Scientist: How does an antibody grip a site made mostly of loops, where small polar residues and backbone groups lie beside a leucine and a proline? The target is the Arabidopsis thaliana cytochrome b561, DM13 and DOMON domain-containing protein At5g54830, possibly just one domain of it.

The target sequence is SSLIGHESEFKMLQHQLRGVFTVVDDCSFRVSRFDMLSGSEVHWWGAMSSDFDNMTNDGFVISDQKLNQTFKNSSFIVRLLGNVTWDKLGVVSVWDLPTASDFGHVLLS

The starting antibody Fv is VH: QVQLQQSGPRLVRPSQTLSLTCAISGDSVSRQIAVWNWIRQSPSRGLEWLGYTYYHSKWFNDYAVSVKSRITVNPDTSRNQFTLQLNSVTPEDTALYYCARGTKHWAFDYWGQGTLVTVSS VL: QSALTQPASVSGSPGQSITISCTGTSSDVGQYNYVSWYQQHPDKAPKVLLYYVSNQPSGVSSRFSGSKSGNTASLTISGLQAEDQADYHCSSYTMSHTLVFGGGTKLTVL

Predicted complex (target, then binder):
């Protein structure tokens, strides 16, 4: 994908979310200096745009790696689910299910 | 306007199961933004959150540690309601029981009218 | 006892301001801004007054305000009126992703 090497900072919205997002290859990204206060049912979330209706109604889980703890200055690789490709994503968010809340996101286009 | 209407028995004997129902109007039990809670109130312990259910592609639950081994909260989409089941009750479960809608900020913005349940022989 | 500590009672005269405290820990009130306040009149269900520390739902008087410092949240009622005589409860989300309430405060308007 032409997105390989793309790097941006998460927009902080809630739960003190911070970090740097880097596309590593066609099936993974890296987060660096990642901070987040824990939430109830938090997922790596994808959608075509960051508007609330699109995120809520058409968004989807993009990785099954767990986000069920507090993170401080953490760095790790996140693998996309097998059916997820970069061309289906305009945004990557850290999303909490019960509150339908965007803790923070990056834009890919 | 959202309204929550409770029903269920007011007297339950020790060791039996307490069952209460909360019927929802003006909203849907399966709406993805809403969380459906049970809370009880007693003079000795004040307000206690018991647990919730919510829908997002599937049903999720969570419960207070103090009751987790005995509680079930179930949705009923066909009747647009949700229920509380509390097993093996004792007199310490005597309380005024409320259902409540939870918001995205973990606040309770609509409450049922309350059901006083007495547990005694 | 209750997870959050509130004074058992407070009192004030009409027109005065009063403050009710809600003290938790760094694992609840100190960790998150998911703090709410409820007013409860006798024989009535609680009614939300504030959420997310200081936000007012539609239809709630601006006389009710909220703040938080460290592990303590505060509800302030300005311009105290007779109908403010009620029980007041605080709640907080916790690091274990549960909800807890304070023990409640009885407000008497003298």
């Amino acid at each position: 994908s032409s997105l390989i090497g793309h790097e941006s900072e998460f927009k902080m919205l809630q739960h003190q979310l911070r970090g740097v997002f880097t596309v590593v290859d066609d099936c993974s990204f890296r987060v660096s200096r990642f901070d987040m206060l824990s939430g109830s049912e938090v997922h790596w979330w994808g959608a075509m745009s960051s508007d609330f209706d699109n995120m809520t109604n058409d968004g989807f889980v993009i990785s099954d790696q767990k986000l069920n703890q507090t993170f401080k200055n953490s760095s790790f690789i996140v693998r996309l689910l097998g059916n997820v490709t970069w061309d289906k994503l305009g945004v990557v968010s850290v999303w909490d299910l019960p509150t339908a809340s965007d803790f923070g996101h990056v834009l890919l286009s | 306007q959202v309204q929550l209407q409770q029903s269920g028995p007011r007297l339950v004997r020790p060791s039996q199961t307490l069952s209460l129902t909360c019927a929802i109007s003006g909203d849907s039990v399966s709406r993805q933004i809403a969380v459906w809670n049970w809370i009880r109130q007693s003079p000795s312990r004040g307000l206690e959150w018991l647990g919730y259910t919510y829908y997002h592609s599937k049903w999720f639950n969570d419960y207070a540690v103090s009751v987790k081994s005995r509680i079930t909260v179930n949705p009923d989409t066909s009747r647009n309601q949700f229920t509380l089941q509390l097993n093996s009750v004792t007199p310490e479960d005597t309380a005024l029981y409320y259902c409540a809608r939870g918001t995205k900020h973990w606040a309770f913005d609509y409450w049922g009218q309350g059901t006083l349940v007495t547990v005694s022989s | 006892q209750s997870a959050l500590t509130q004074p058992a009672s407070v009192s004030g005269s009409p027109g005065q301001s009063i403050t009710i405290s809600c003290t938790g820990t760094s694992s609840d009130v100190g960790q998150y801004n998911y703090v709410s306040w409820y007013q409860q009149h006798p024989d009535k269900a609680p009614k939300v007054l504030l959420y997310y520390v200081s936000n007012q739902p539609s239809g709630v008087s601006s006389r009710f305000s909220g703040s938080k410092s460290g592990n303590t949240a505060s509800l302030t009622i300005s311009g105290l009126q007779a109908e403010d005589q009620a029980d007041y409860h605080c709640s907080s989300y916790t690091m274990s992703h549960t909800l807890v309430f304070g023990g409640g405060t009885k407000l008497t308007v003298l």

Colleague: It has to combine hydrogen bonding with nonpolar packing. All structures and outcomes here are computed, not measured. Numbering is sequential along each chain and follows no antibody scheme.

Scientist: Does binding survive heavy-chain Y52L with light-chain Q31D+Y32H?

Colleague: No, it is predicted to weaken greatly. In the parent sequence, light-chain Tyr32 rests against target His15 and hydrogen-bonds to Ser38, while the other two residues only graze the target. Shortening that tyrosine may break its bonds, but the variant has no reliable pose, and no mutation is isolated.

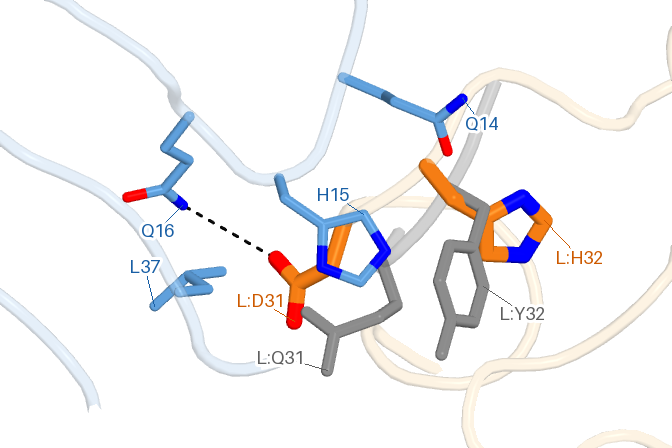
Light-chain Q31D+Y32H with target Gln14, His15, Gln16 and Leu37, showing old side chains in gray, new ones in orange and target residues in blue. Throughout, dashed lines are the polar contacts of just the one model drawn; the text counts only contacts that most of the models share.

Scientist: What's the likely effect of light-chain Q31S+Y34V+H97Y?

Colleague: Likely a large loss in binding. Light-chain Tyr34 normally hydrogen-bonds to target Gln14 and His15, which valine's side chain cannot do. Light-chain His97 fits against target Ser38, Gly39 and Ser40, where tyrosine may be too long. Without a dependable new pose, both explanations are inferences.

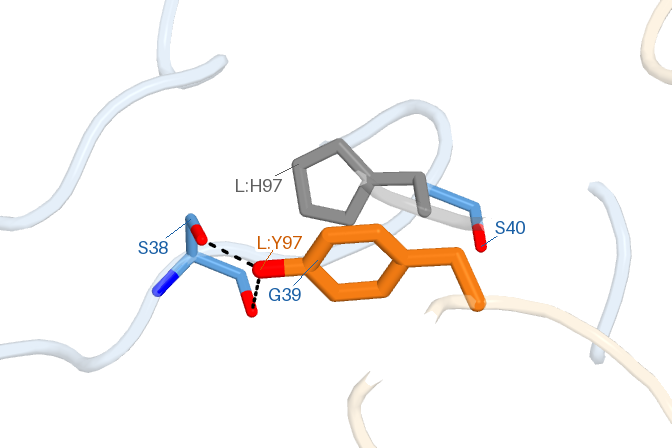
Light-chain H97Y with target Ser38, Gly39 and Ser40.

Scientist: Does heavy-chain F60Y+K104R with light-chain Q31N make this a weaker binder?

Colleague: No, a stronger one by prediction, and it becomes the parent sequence. Heavy-chain Lys104 touches only target Thr99. Arginine keeps that contact, reaches Phe52 and hydrogen-bonds to the backbone of Thr99 and Ala100. Its flat guanidinium group offers several donors, which suits backbone carbonyls.

Heavy-chain Tyr60 keeps phenylalanine's contacts with target Glu41 and Leu97, and light-chain Asn31 makes only glancing contact. Light-chain Met95 and His97 also gain hydrogen bonds to target Ser38. Arginine is a plausible contributor, but the gain belongs to the three mutations together.

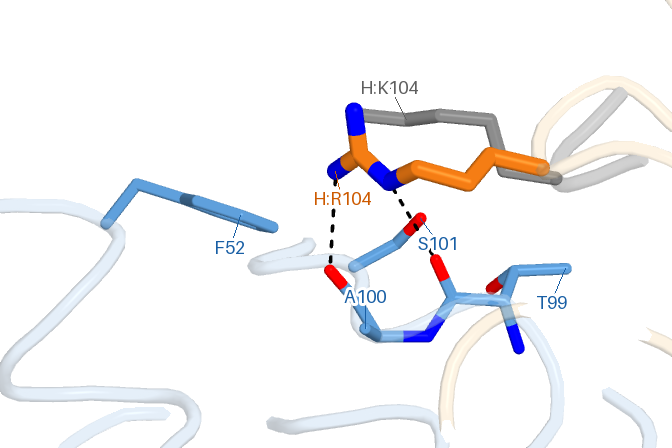
Heavy-chain K104R with target Phe52, Thr99, Ala100 and Ser101.

Scientist: What does heavy-chain H56K+R104W do to affinity?

Colleague: It sharply reduces predicted affinity. Tryptophan is bulky and has just one side-chain donor, so it probably cannot reproduce arginine's bonds to the target backbone. Heavy-chain His56's contact with target Leu97 may suffer too, though the new arrangement is uncertain.

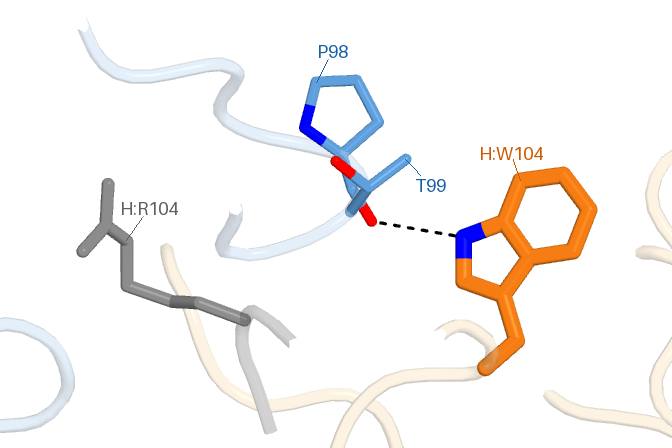
Heavy-chain R104W with target Pro98 and Thr99.

Scientist: Would you expect heavy-chain I33F+Y60F with light-chain N31Q to help engagement?

Colleague: No, it should hinder engagement severely, and no credible pose emerges. Heavy-chain Ile33 sits against target Ala100, where a phenyl ring might crowd the interface. The other mutations restore starting residues and may share the cost.

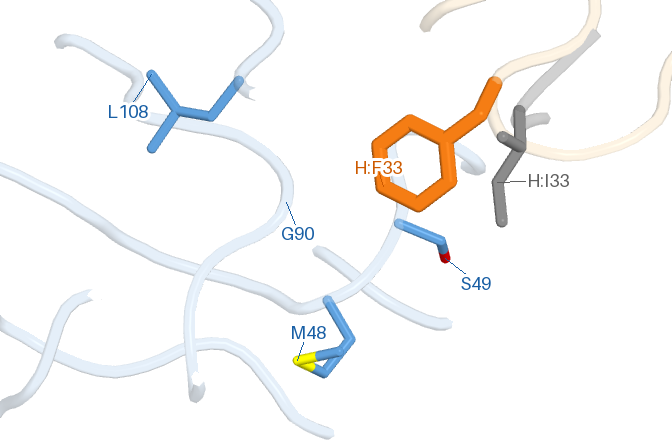
Heavy-chain I33F with target Met48, Ser49, Gly90 and Leu108.

Scientist: Does binding stay intact with heavy-chain Y60F and light-chain N31Q+Y34F?

Colleague: No, modelled binding falls steeply. Phenylalanine keeps light-chain Tyr34's ring but lacks the hydroxyl for bonding to target Gln14 and His15. That could matter, but the pose is unresolved and the same two reversions come along.

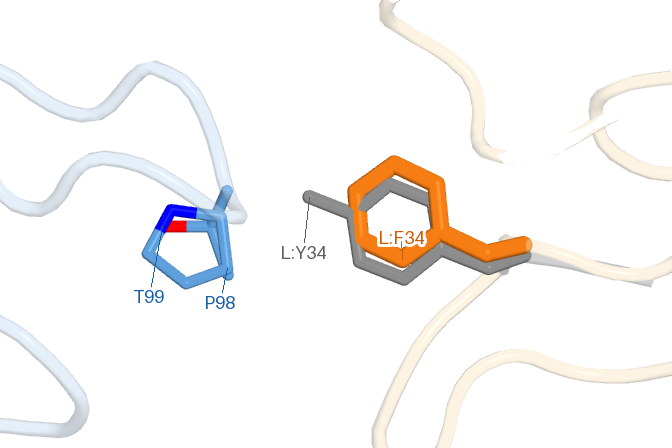
Light-chain Y34F with target Pro98 and Thr99.

Scientist: What's the likely effect of heavy-chain I33K+Y60F with light-chain N31Q?

Colleague: Likely a large loss, with no trustworthy pose. Lysine puts a charge where isoleucine meets nonpolar target Ala100. Yet all three variants carrying this pair of reversions fare badly, so the pair could be responsible. Contacts don't explain why, since the starting design accommodates both residues.

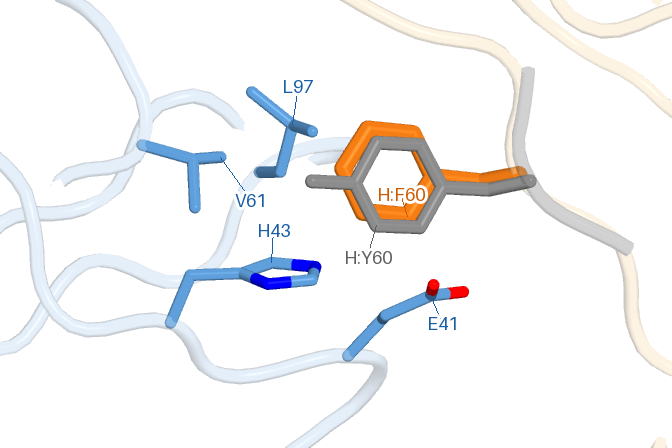
Heavy-chain Y60F with target Glu41, His43, Val61 and Leu97.

Scientist: Does heavy-chain T103L with light-chain H97Q make a weaker binder?

Colleague: Yes, far weaker in the prediction. Heavy-chain Thr103 has no consistent target contact, whereas light-chain His97 hydrogen-bonds to target Ser38 and the Gly39 backbone. Flexible glutamine may replace that ring poorly, or leucine may disturb CDR-H3. The modelled complex is too uncertain to decide.

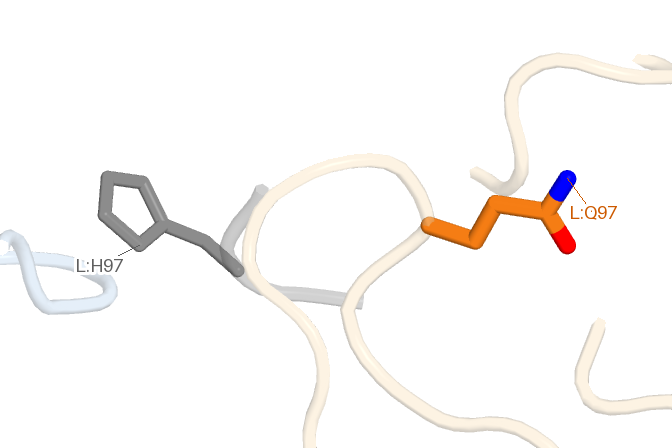
The light-chain H97Q mutation in close-up.

Scientist: What does heavy-chain H56R with light-chain M95S do to affinity?

Colleague: It raises predicted affinity, and both mutations join the parent sequence. Heavy-chain His56 simply leans on target Leu97. Arginine lies along Leu97 and Pro98 and hydrogen-bonds to the backbone of both, so even nonpolar residues offer polar partners. Light-chain Ser95 only brushes target Ser38, losing the bond made by methionine's backbone. The contacts suggest arginine helps, but neither mutation appears alone.

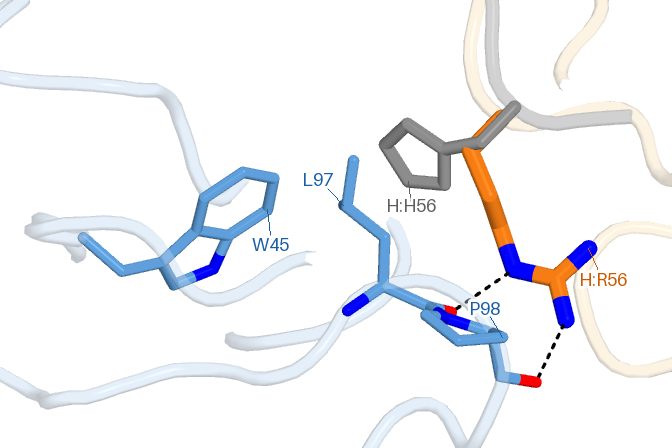
Heavy-chain H56R with target Trp45, Leu97 and Pro98.

Scientist: Would you expect heavy-chain Q32H to help engage the target?

Colleague: No, predicted engagement seems unaffected, so the parent sequence stays. This CDR-H1 glutamine has no lasting target contact, while histidine meets target Thr56 and hydrogen-bonds to Asn57 in a helix. The added contacts bring no evident benefit.

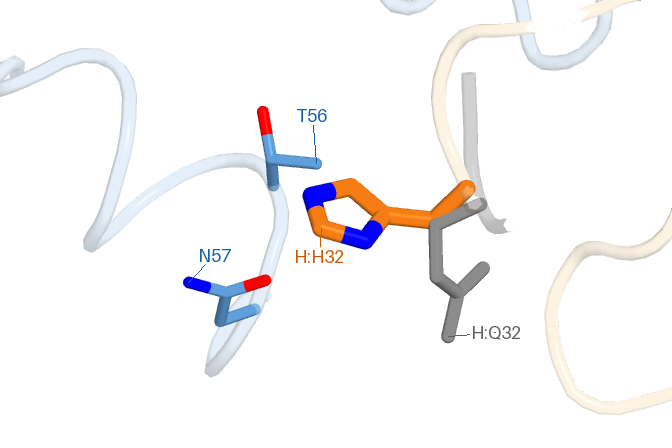
Heavy-chain Q32H with target Thr56 and Asn57.

Scientist: Does binding survive heavy-chain Q32D intact?

Colleague: Yes, computed binding is about the same, and the mutation is not kept. Aspartate only skims target Thr56, Asn57 and Ala100. Elsewhere, light-chain Ser95 gains a backbone bond to target Ser38, and light-chain His97 reaches target Asn68, without a net gain.

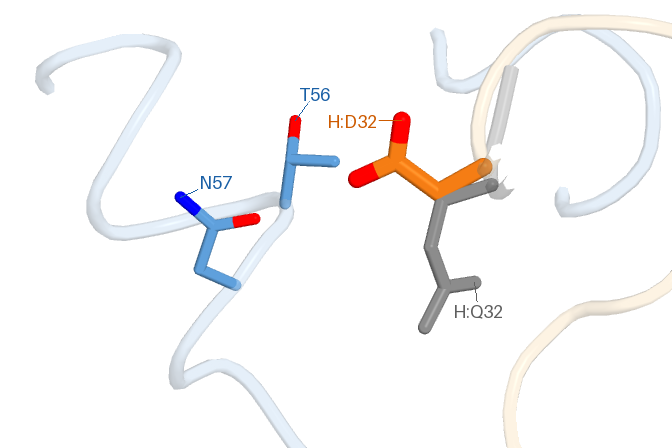
Heavy-chain Q32D with target Thr56 and Asn57.

Scientist: What's the likely effect of heavy-chain Y52N?

Colleague: Likely a large loss in binding, leaving no convincing pose. This CDR-H2 tyrosine hardly reaches target Ser40 and Pro98, so direct contacts don't explain it. Its ring may support neighbouring antibody residues.

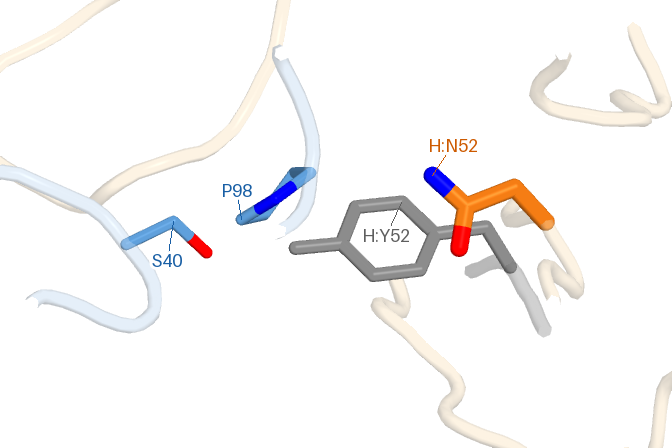
Heavy-chain Y52N with target Ser40 and Pro98.

Scientist: Does heavy-chain Q32N make this a weaker binder?

Colleague: No, it is predicted to be slightly stronger, and the mutation is kept. Asparagine, one methylene shorter than glutamine, gains a hydrogen bond to target Asn57. Histidine also bonds there without benefit, so the small advantage may reflect how the compact, neutral amide fits.

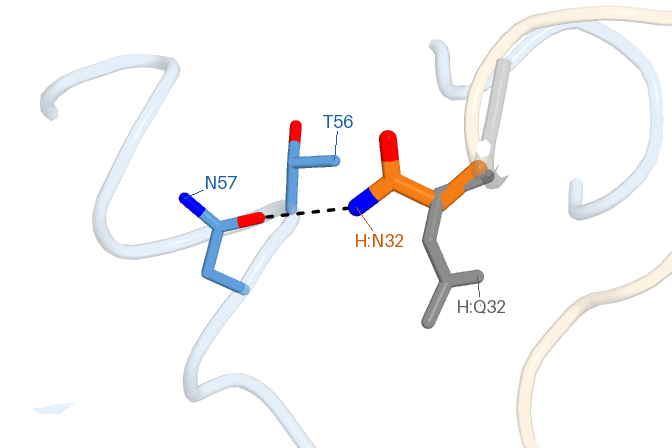
Heavy-chain Q32N with target Thr56 and Asn57.

Scientist: What does heavy-chain V35D+R104S with light-chain Y34Q do to affinity?

Colleague: It greatly reduces expected affinity. Heavy-chain Val35 touches target Pro98, an unpromising neighbour for charged aspartate. Serine lacks heavy-chain Arg104's reach, and glutamine removes the light-chain ring against target His15. With no settled pose, any of these could contribute.

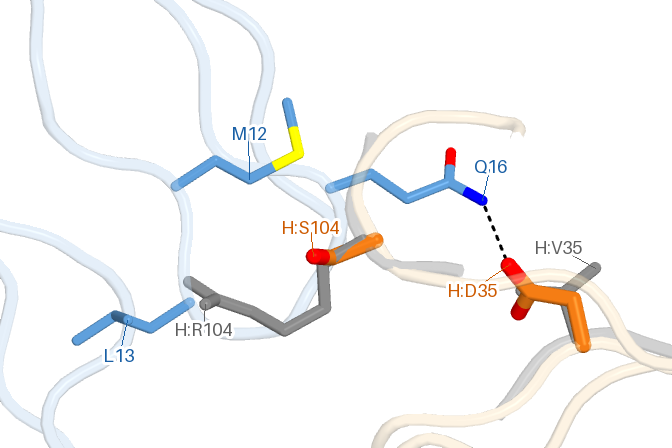
Heavy-chain V35D+R104S with target Met12, Leu13 and Gln16.

Scientist: Which design ranks highest overall?

Colleague: The one with heavy-chain Q32N+H56R+F60Y+K104R and light-chain Q31N+M95S. Its predicted binding is far better than the starting design's, and its interface is modelled with confidence.

Its sequence is VH: QVQLQQSGPRLVRPSQTLSLTCAISGDSVSRNIAVWNWIRQSPSRGLEWLGYTYYRSKWYNDYAVSVKSRITVNPDTSRNQFTLQLNSVTPEDTALYYCARGTRHWAFDYWGQGTLVTVSS VL: QSALTQPASVSGSPGQSITISCTGTSSDVGNYNYVSWYQQHPDKAPKVLLYYVSNQPSGVSSRFSGSKSGNTASLTISGLQAEDQADYHCSSYTSSHTLVFGGGTKLTVL

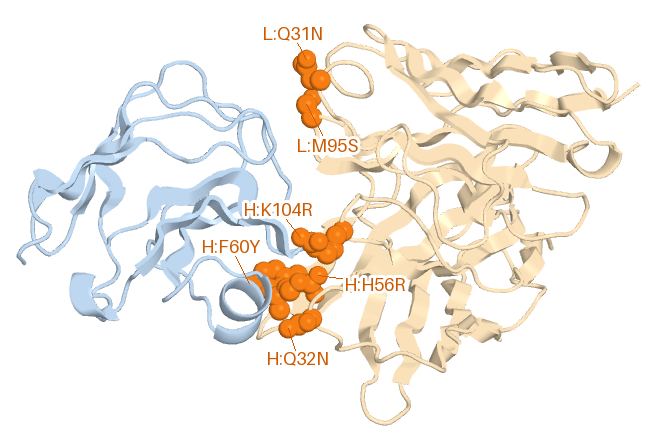
The whole final complex, with the target pale blue, the antibody pale orange and side chains that differ from the start as orange spheres.

Scientist: So what does this target want from a binder?

Colleague: The predictions favor arginines at heavy-chain 56 and 104, which combine packing with hydrogen bonds to the target backbone from Leu97 to Ala100. Nonpolar and aromatic side chains surround that stretch: heavy-chain Ile33, Val35, Tyr54, Tyr60 and Trp106. Heavy-chain Asn32 offers a small extra benefit beside target Asn57.

On the light chain, they favor rings that can hydrogen-bond. Tyr32, Tyr34, Tyr93 and His97 together hold the target loops at Gln14 to His15 and Ser38 to Ser40, while light-chain Asn31 rests against target Leu37.

They argue against replacing heavy-chain Tyr52 with a small polar residue, despite its slight contact. Less certainly, because those mutations come in groups, they discourage changing the light-chain rings, replacing heavy-chain Arg104, placing charges at heavy-chain 33 or 35, or reverting heavy-chain Tyr60 and light-chain Asn31 together.